The target was a GvpL/GvpF family gas vesicle protein from Methylocystis. Its site combined a largely nonpolar helix face, a strand edge available for backbone pairing, and a patch of arginines and glutamates.

Target sequence: MRTPDPPETNKAILSIGSSESAISLFAFVDANQICAGQLMDSEESALTLHRAGVVGAIIDSVPIADFCGVDSQRNLQDVSWLARRVRRHAEILARAMQFSPVFPVPFGTLYTSLESLSAFMESHEATIARFLLDASDKEEWELRAAARLDDPIVLDRLARKAWPEWAKLSNGLRYMRLCRDKHMLRDLGRAEAAVVARNLVQELEPLSAGSCDRNLEGTDLIARHAFLVPKGNAAALSQRVAELNGRLGAESVEFTLSGPWPPYSFRPQLNRPLCSSN

Starting minibinder, 69 residues: MLNKKEILKLFKKRLYEEADDLSEEEIDEIIDRAMPGGFNPESEDEQPHIAVYEGDEPEKVPVDLEKNR

Backbone model:
């Protein structure tokens, strides 16, 4: 039985003498604090640690065809295949954090060769090493603030504040007012929530070595704020958030705390040209 | 073609279905932090991709989950 030839682009890519493997990069670590054996629980793991001075790169060798070229479309269209690899990436970073500060790298970061990775590491060694030093014994936590504008108790409080006549309205008239003007209560509630969230961020900041706002695009959140937290302070951070959430009552905001994470939000920019003047 | 938000929603859904040992928050953070563009994003509109480096500028191979129904 005759099958169609593959597209000529695929054969040209494969026949150009490119390496069959690429380097998958997971993270940079302190090479003096961790070795590849501490990352592997199974013979099936191909993880290695590549050194450039004091900086180690946690890497894996992967078939380049899995991610590039004609057959890669099958994999990059397969949510399950990708999901398993993203999860493995996160697990490797979480395990590495048990032994070393971690400079986390996004999933799907490949190098064409060890030589190209080594050149990158040499060019950025001082910056990476400084980050690893600053991240020592610290972890990232994220505070999220969400509005409670679907809670009737919260809406009633906001209405009493916004509309002097509210307390005297019948239930029917209250319903009509909400149908017309609920957006005013949502705006008021979100403004209040923003103040409360900012105050909490300021209160928590002394427990951290650094903090920054995170992008709210595509969310209904009031705030997302990352903290770089010494491990000894994580319990105090968590306890304070739990105390506030235990007393919400009619407050227009509630908080969620997520972590510990690798310090994704505190990485220096490494994608700028090395020879950039000023 | 699906935009970045739609792609990430599908990805979160599948991870959620396949990773019963992870919380929804952990899955959200893994997706938000691990997908391309989180390393040092230049634009929030950038599509998820595989970044292949030989020098400082990567070759980007897009993730296109629209065909993975």
């Amino acid at each position: 039985m005759r099958t169609p030839d593959p597209p000529e682009t695929n054969k040209a890519i494969l026949s150009i003498g490119s390496s069959e493997s690429a380097i998958s990069l997971f993270a940079f670590v302190d090479a003096n604090q961790i070795c590849a054996g501490q990352l592997m629980d199974s013979e099936e793991s191909a993880l290695t640690l590549h050194r450039a001075g004091v900086v180690g790169a946690i890497i894996d060798s992967v078939p380049i065809a899995d991610f590039c070229g004609v057959d890669s479309q099958r994999n990059l269209q397969d949510v399950s295949w990708l999901a398993r690899r993203v999860r493995r990436h996160a697990e490797i970073l979480a395990r590495a954090m048990q032994f070393s500060p971690v400079f986390p790298v996004p999933f799907g970061t490949l190098y064409t060769s060890l030589e190209s990775l080594s050149a990158f590491m040499e060019s950025h060694e001082a910056t990476i090493a400084r980050f690893l030093l600053d991240a020592s014994d610290k972890e990232e936590w994220e505070l999220r603030a969400a509005a409670r504008l679907d809670d009737p108790i919260v809406l009633d409080r906001l209405a009493r504040k916004a509309w002097p006549e509210w307390a005297k309205l019948s239930n029917g008239l209250r319903y009509m007012r909400l149908c017309r003007d609920k957006h005013m209560l949502r705006d008021l509630g979100r403004a209040e929530a923003a103040v409360v969230a900012r105050n909490l961020v300021q209160e928590l900041e002394p427990l951290s070595a650094g903090s920054c706002d995170r992008n709210l695009e595509g969310t209904d959140l009031i705030a997302r704020h990352a903290f770089l937290v010494p491990k000894g302070n994580a319990a105090a951070l968590s306890q304070r958030v739990a105390e506030l959430n235990g007393r919400l009552g009619a407050e227009s905001v509630e908080f969620t705390l997520s972590g510990p994470w690798p310090p994704y939000s505190f990485r220096p920019q490494l994608n700028r040209p090395l020879c950039s003047s000023n | 073609m699906l935009n970045k938000k739609e792609i990430l929603k599908l990805f979160k859904k599948r991870l959620y279905e396949e990773a019963d040992d992870l919380s929804e928050e952990e899955i959200d953070e893994i997706i938000d932090r691990a997908m391309p563009g989180g390393f040092n994003p230049e634009s929030e509109d950038e599509q998820p991709h595989i970044a292949v480096y030989e020098g400082d500028e990567p070759e980007k191979v897009p993730v296109d989950l629209e065909k993975n129904r």

At the start, the binder's first helix lay against target Val79, Leu82 and Ala83, and its second helix reached the charged patch around target Glu142 and Arg224. Its first strand paired with the target backbone from Gly108 to Thr112. All structures and effects on binding described here came from computation, with none measured in an experiment.

Step 1 changed glutamate 25 to phenylalanine and proline 36 to serine. Under these mutations, predicted binding was better, and both entered the baseline. In the second helix, Glu25 had grazed target Thr256, while Phe25 found no lasting partner. In the following loop, Ser36 exchanged a faint contact with target Pro106 for faint ones with Arg214 and Tyr264. The binder shifted, bringing its Phe39 onto target Val86, but the mutated residues' own contacts did not explain the gain.

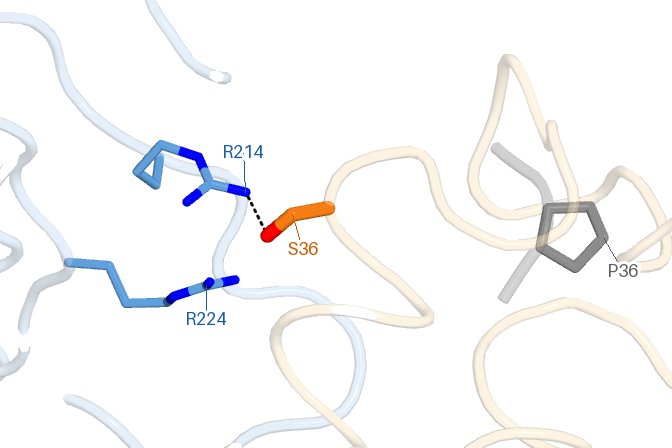
Proline 36 to serine near target Arg214 and Arg224, with the old binder overlaid on the new pose, the old side chain gray, the new one orange and target residues blue. Only one of the repeated predictions is pictured each time, with dashes for its possible hydrogen bonds; some don't hold up in repeat predictions, and the text doesn't count them.

Step 2 changed glutamate 44 to asparagine, alanine 51 to leucine, glutamate 54 to leucine and valine 63 to alanine. With these applied, predicted binding was sharply reduced, and the baseline stood. Binder Ala51 had formed backbone hydrogen bonds with target Gly108 and Leu110, and Glu54 had rested on target Thr112. The mutant could not be placed reliably, so disturbed strand pairing was only a possible cause.

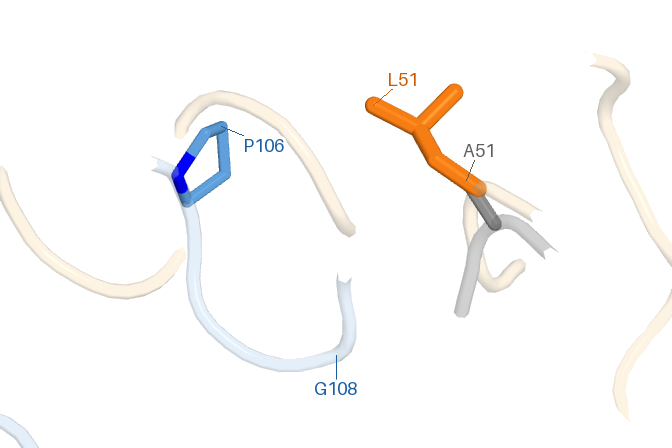
Alanine 51 to leucine beside target Pro106 and Gly108.

Step 3 changed leucine 15 to arginine. Frankly, the mutant looked like a large step backward in the model, and it was dropped. Leu15, in the first helix, had covered target Val79 and Ala83. The arginine instead lay against target Arg87 and formed a salt bridge with Glu91 as the binder moved. The new charge pair apparently could not replace the nonpolar packing.

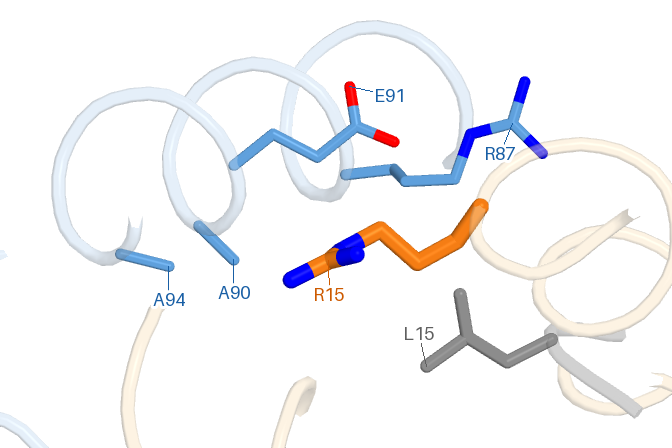
Leucine 15 to arginine near target Arg87, Ala90 and Glu91, with the old binder overlaid on the new pose.

Step 4 changed phenylalanine 11 to leucine. Against the target, this variant was predicted to perform better than the baseline, and replaced it. Leu11 kept the first helix's contacts with target Leu82 and Ala83 but let go of Val79. The binder resettled, and its Arg14 gained a hydrogen bond to target Ser80. The smaller side chain probably let the helix sit more comfortably.

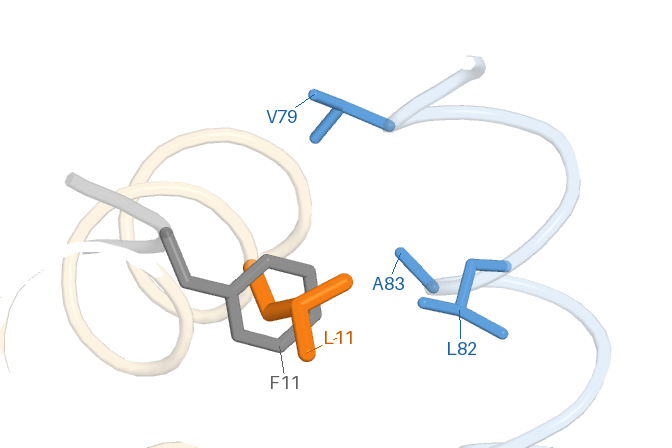
Phenylalanine 11 to leucine beside target Val79, Leu82 and Ala83.

Step 5 changed aspartate 32 to glutamate, methionine 35 to phenylalanine, phenylalanine 39 to leucine and valine 52 to isoleucine. Incorporating them was expected to boost affinity, and all were kept. Glu32 preserved salt bridges to target Arg144 and Arg224, and Phe35 stayed on target Val86 and Phe107. In the loop, Leu39 gave up much of the ring's packing but retained target Phe120 and gained a backbone hydrogen bond with Leu270. On the strand, Ile52 reached target Cys68 as well as Leu110. No single mutation could be credited.

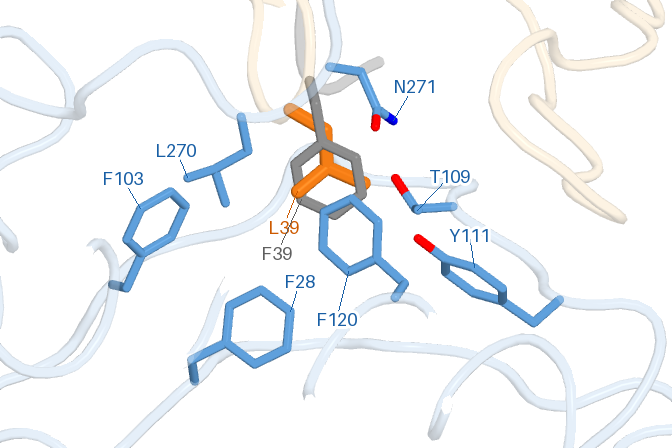
Phenylalanine 39 to leucine among target Phe28, Tyr111, Phe120 and Leu270.

Step 6 changed alanine 34 to glycine. For this binder, the mutation was modelled as binding-neutral, and alanine stayed. Either residue at this second-helix position made a backbone hydrogen bond with target Phe107, suggesting that the methyl group mattered little.

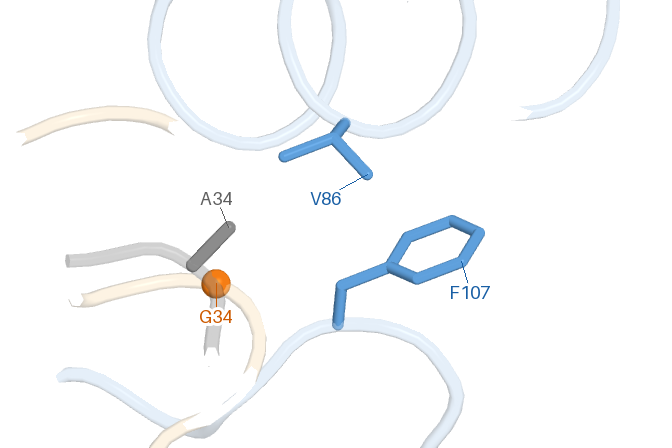
Alanine 34 to glycine beside target Val86 and Phe107.

Step 7 changed leucine 11 to valine, asparagine 40 to serine and isoleucine 52 to leucine. Under this set, computed binding was far worse, and it was discarded. Val11 and Leu52 kept their predecessors' partners, while Ser40 lost the loop's hydrogen bond and packing with target Asn271. The binder also moved, taking its Leu39 off target Phe120. Either the lost loop anchor or the altered side-chain shapes could have been responsible.

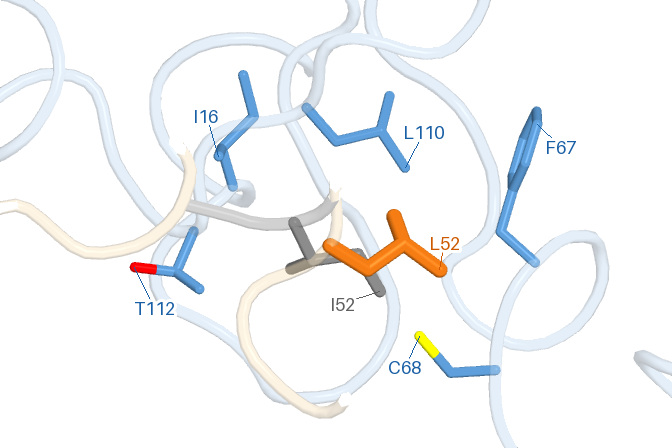
Isoleucine 52 to leucine near target Phe67, Cys68 and Leu110.

Step 8 changed arginine 14 to proline, leucine 15 to alanine and glutamate 26 to lysine. With these applied, binding was predicted to be greatly reduced, and none was kept. Position 14 lost its hold on target Val79, Ser80 and Ala83, and position 15 lost target Ala83 and Arg87. Position 26 lost only a marginal contact with target Trp261. Binder Leu11 came away too. Proline lacks the amide hydrogen a helix needs, so it may have distorted the first helix while alanine thinned its packing.

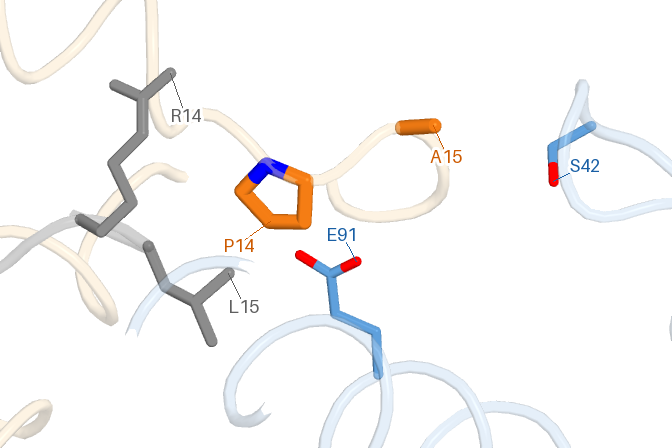
Arginine 14 to proline and leucine 15 to alanine with target Ser42 and Glu91, the old binder overlaid on the new pose.

Step 9 changed leucine 11 to phenylalanine, phenylalanine 25 to glutamate and phenylalanine 35 to aspartate. This mutant looked like a major setback for predicted binding, and the baseline held. Phe11 touched the same residues as leucine, while Glu25 left the target strand at Thr256 to Ser258. Asp35 abandoned target Val86 and Phe107 for a salt bridge with Arg267, and binder Ala34 lost its backbone bond to the target. A carboxylate probably suited that nonpolar surface poorly, although reversing step 4 may also have contributed.

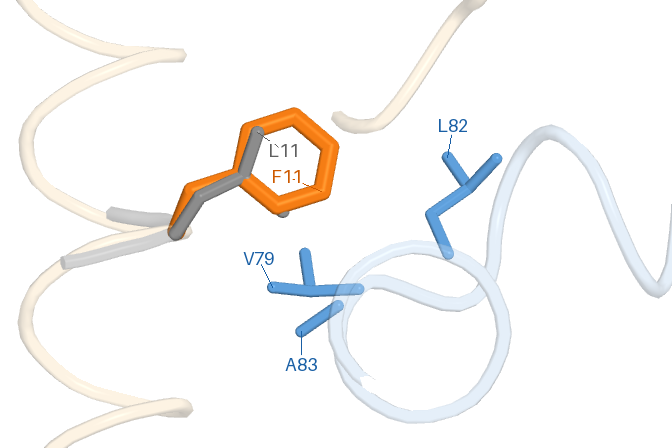
Leucine 11 to phenylalanine beside target Val79, Leu82 and Ala83.

Step 10 changed glycine 37, serine 43 and glutamine 47 each to proline. Against the target, the variant performed better than the baseline in the model and was carried forward. Glycine had only brushed target Pro106, whereas the Pro37 backbone accepted a hydrogen bond from target Arg267. Positions 43 and 47 had no persistent target contact before or after. Proline restricts backbone motion, so stiffening of this long loop may have helped.

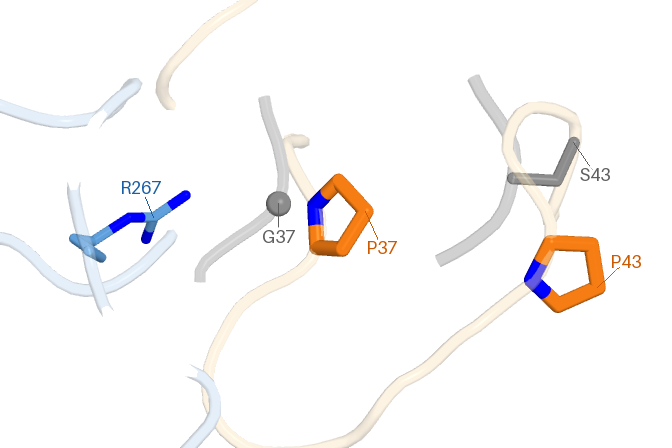
Glycine 37 to proline and serine 43 to proline, shown with target Arg267.

Step 11 changed phenylalanine 25 to aspartate and glutamate 54 to lysine. Incorporating them was expected to leave affinity about the same, and the baseline was retained. Phe25 had spread over target Glu142, Arg144 and Thr256 to Ser258, an area the aspartate hardly reached. Lys54 loosened the contact with target Thr112. The ring's broad packing therefore seemed dispensable, unless the mutations offset each other.

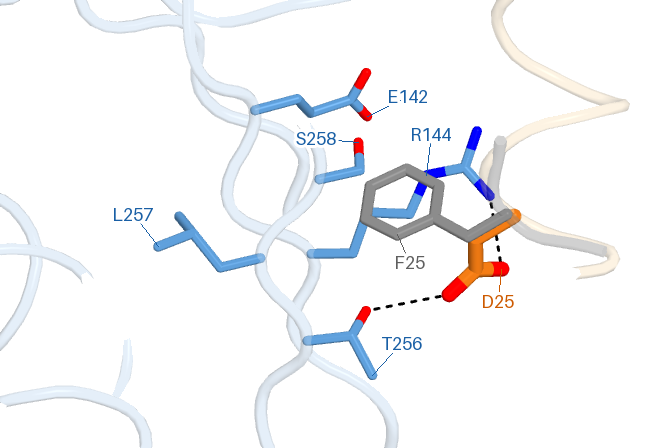
Phenylalanine 25 to aspartate near target Glu142, Arg144, Thr256 and Ser258.

Step 12 changed isoleucine 50 to histidine. For this binder, the mutation severely hindered predicted binding, and isoleucine stayed. From the first strand, Ile50 had filled a pocket lined by target Phe67, Leu76, Phe107, Gly108 and Leu110. Histidine lost the leucines, probably because a flat, polar ring fitted this greasy pocket poorly.

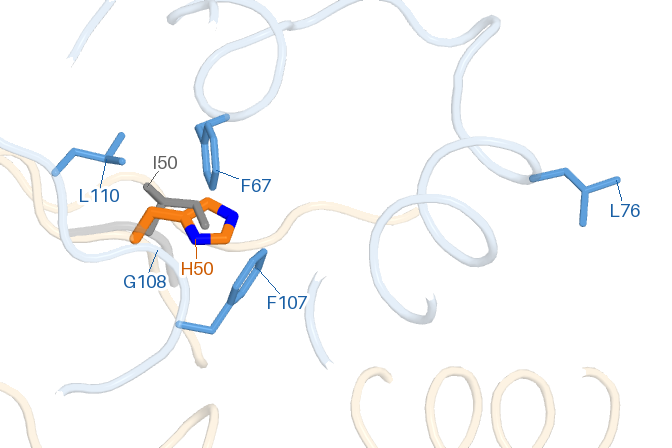
Isoleucine 50 to histidine among target Phe67, Leu76, Phe107 and Leu110.

Step 13 changed leucine 11 to valine, glutamate 26 to leucine, glycine 38 to isoleucine and asparagine 40 to histidine. Under these mutations, modelled binding was much worse, and they were set aside. Leu26 stayed on target Trp261, and Ile38 gained packing against target Phe103, Pro106 and Arg267, plus a backbone bond with Leu270. However, Val11 lost target Val79, and His40 lost the hydrogen bond to target Asn271. Step 7 had also introduced Val11 and removed Asn40, which cast suspicion on both without separating them.

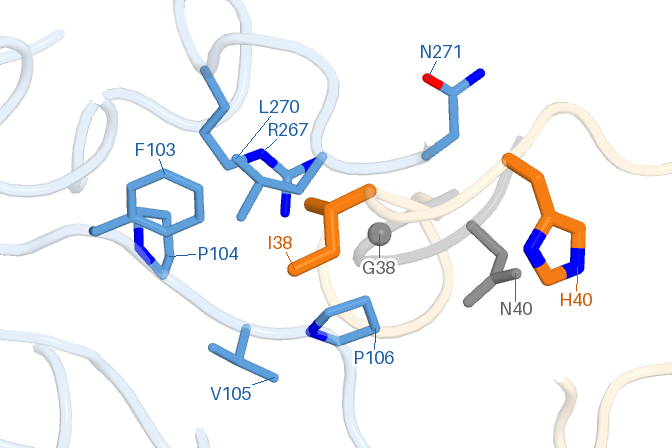
Glycine 38 to isoleucine and asparagine 40 to histidine near target Phe103, Pro106, Leu270 and Asn271.

Step 14 changed glutamate 29 to leucine, glutamate 44 to histidine and valine 61 to phenylalanine. With these applied, computed binding fell steeply, and the baseline remained. Leu29 still lay on target Glu142 and Trp261 but lost the salt bridges to Arg214 and Arg224. His44 lost a hydrogen bond to target Asn215. On the second strand, Phe61 met target Ile13 and Cys68 instead of Leu76. Lost polar pairing and added bulk were both plausible causes.

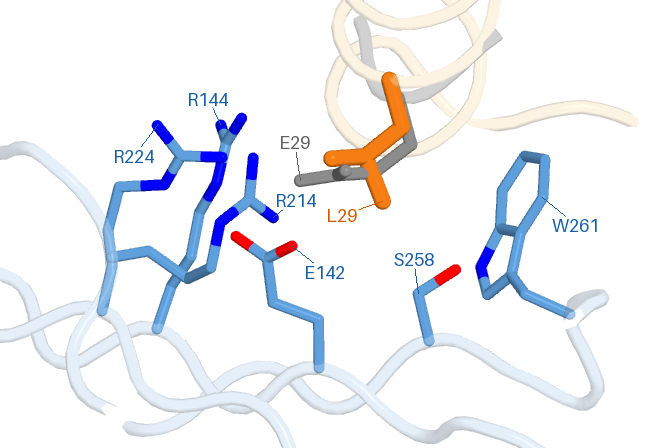
Glutamate 29 to leucine among target Glu142, Arg214, Arg224 and Trp261.

Step 15 changed arginine 33 to glutamine. Honestly, the mutant looked like a wash in the prediction, and arginine stayed. Gln33 kept the second helix's packing on target Trp261 and Tyr264 but lost salt bridges to Glu140 and Glu142. Relief of repulsion from target Arg214 may have balanced that loss.

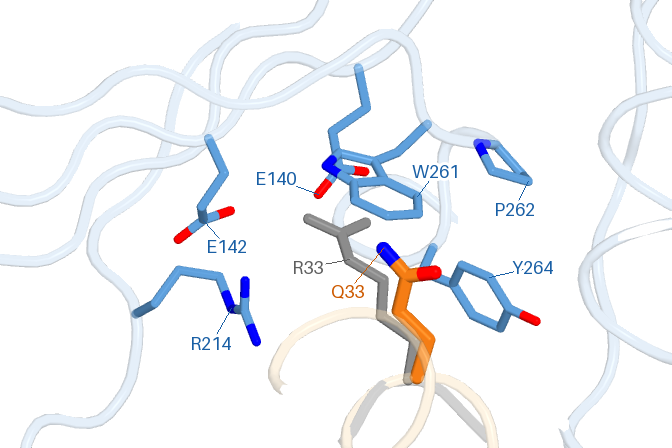
Arginine 33 to glutamine among target Glu140, Glu142, Arg214, Trp261 and Tyr264.

The best design was the baseline from step 10, predicted to bind far better than the start. It carried Leu11, Phe25, Glu32, Phe35, Ser36, Pro37, Leu39, Pro43, Pro47 and Ile52.

Final sequence: MLNKKEILKLLKKRLYEEADDLSEFEIDEIIERAFSPGLNPEPEDEPPHIAIYEGDEPEKVPVDLEKNR

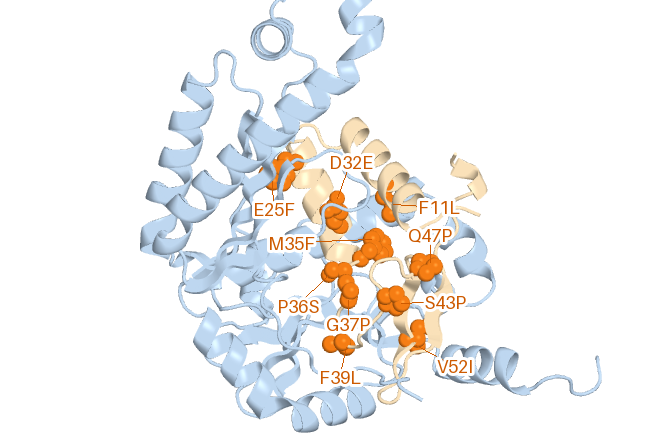
The final complex, with the target pale blue, the binder pale orange and side chains that differ from the start as orange spheres.

The predictions most clearly favored aliphatic side chains at binder positions 11, 15 and 50: leucines against the target helix around Ala83, and isoleucine in the pocket by target Leu76 and Leu110. On evidence from combined mutations, they also favored a nonpolar residue at binder position 35, intact strand pairing through 51 and 53, acids at 29 and 32 facing the target's arginines, and a proline-rich loop retaining Asn40. Binder positions 25, 33 and 34 tolerated change. The predictions argued against charged or polar residues at the nonpolar anchors, proline within the first helix, and trading hydrophobic packing for a new salt bridge.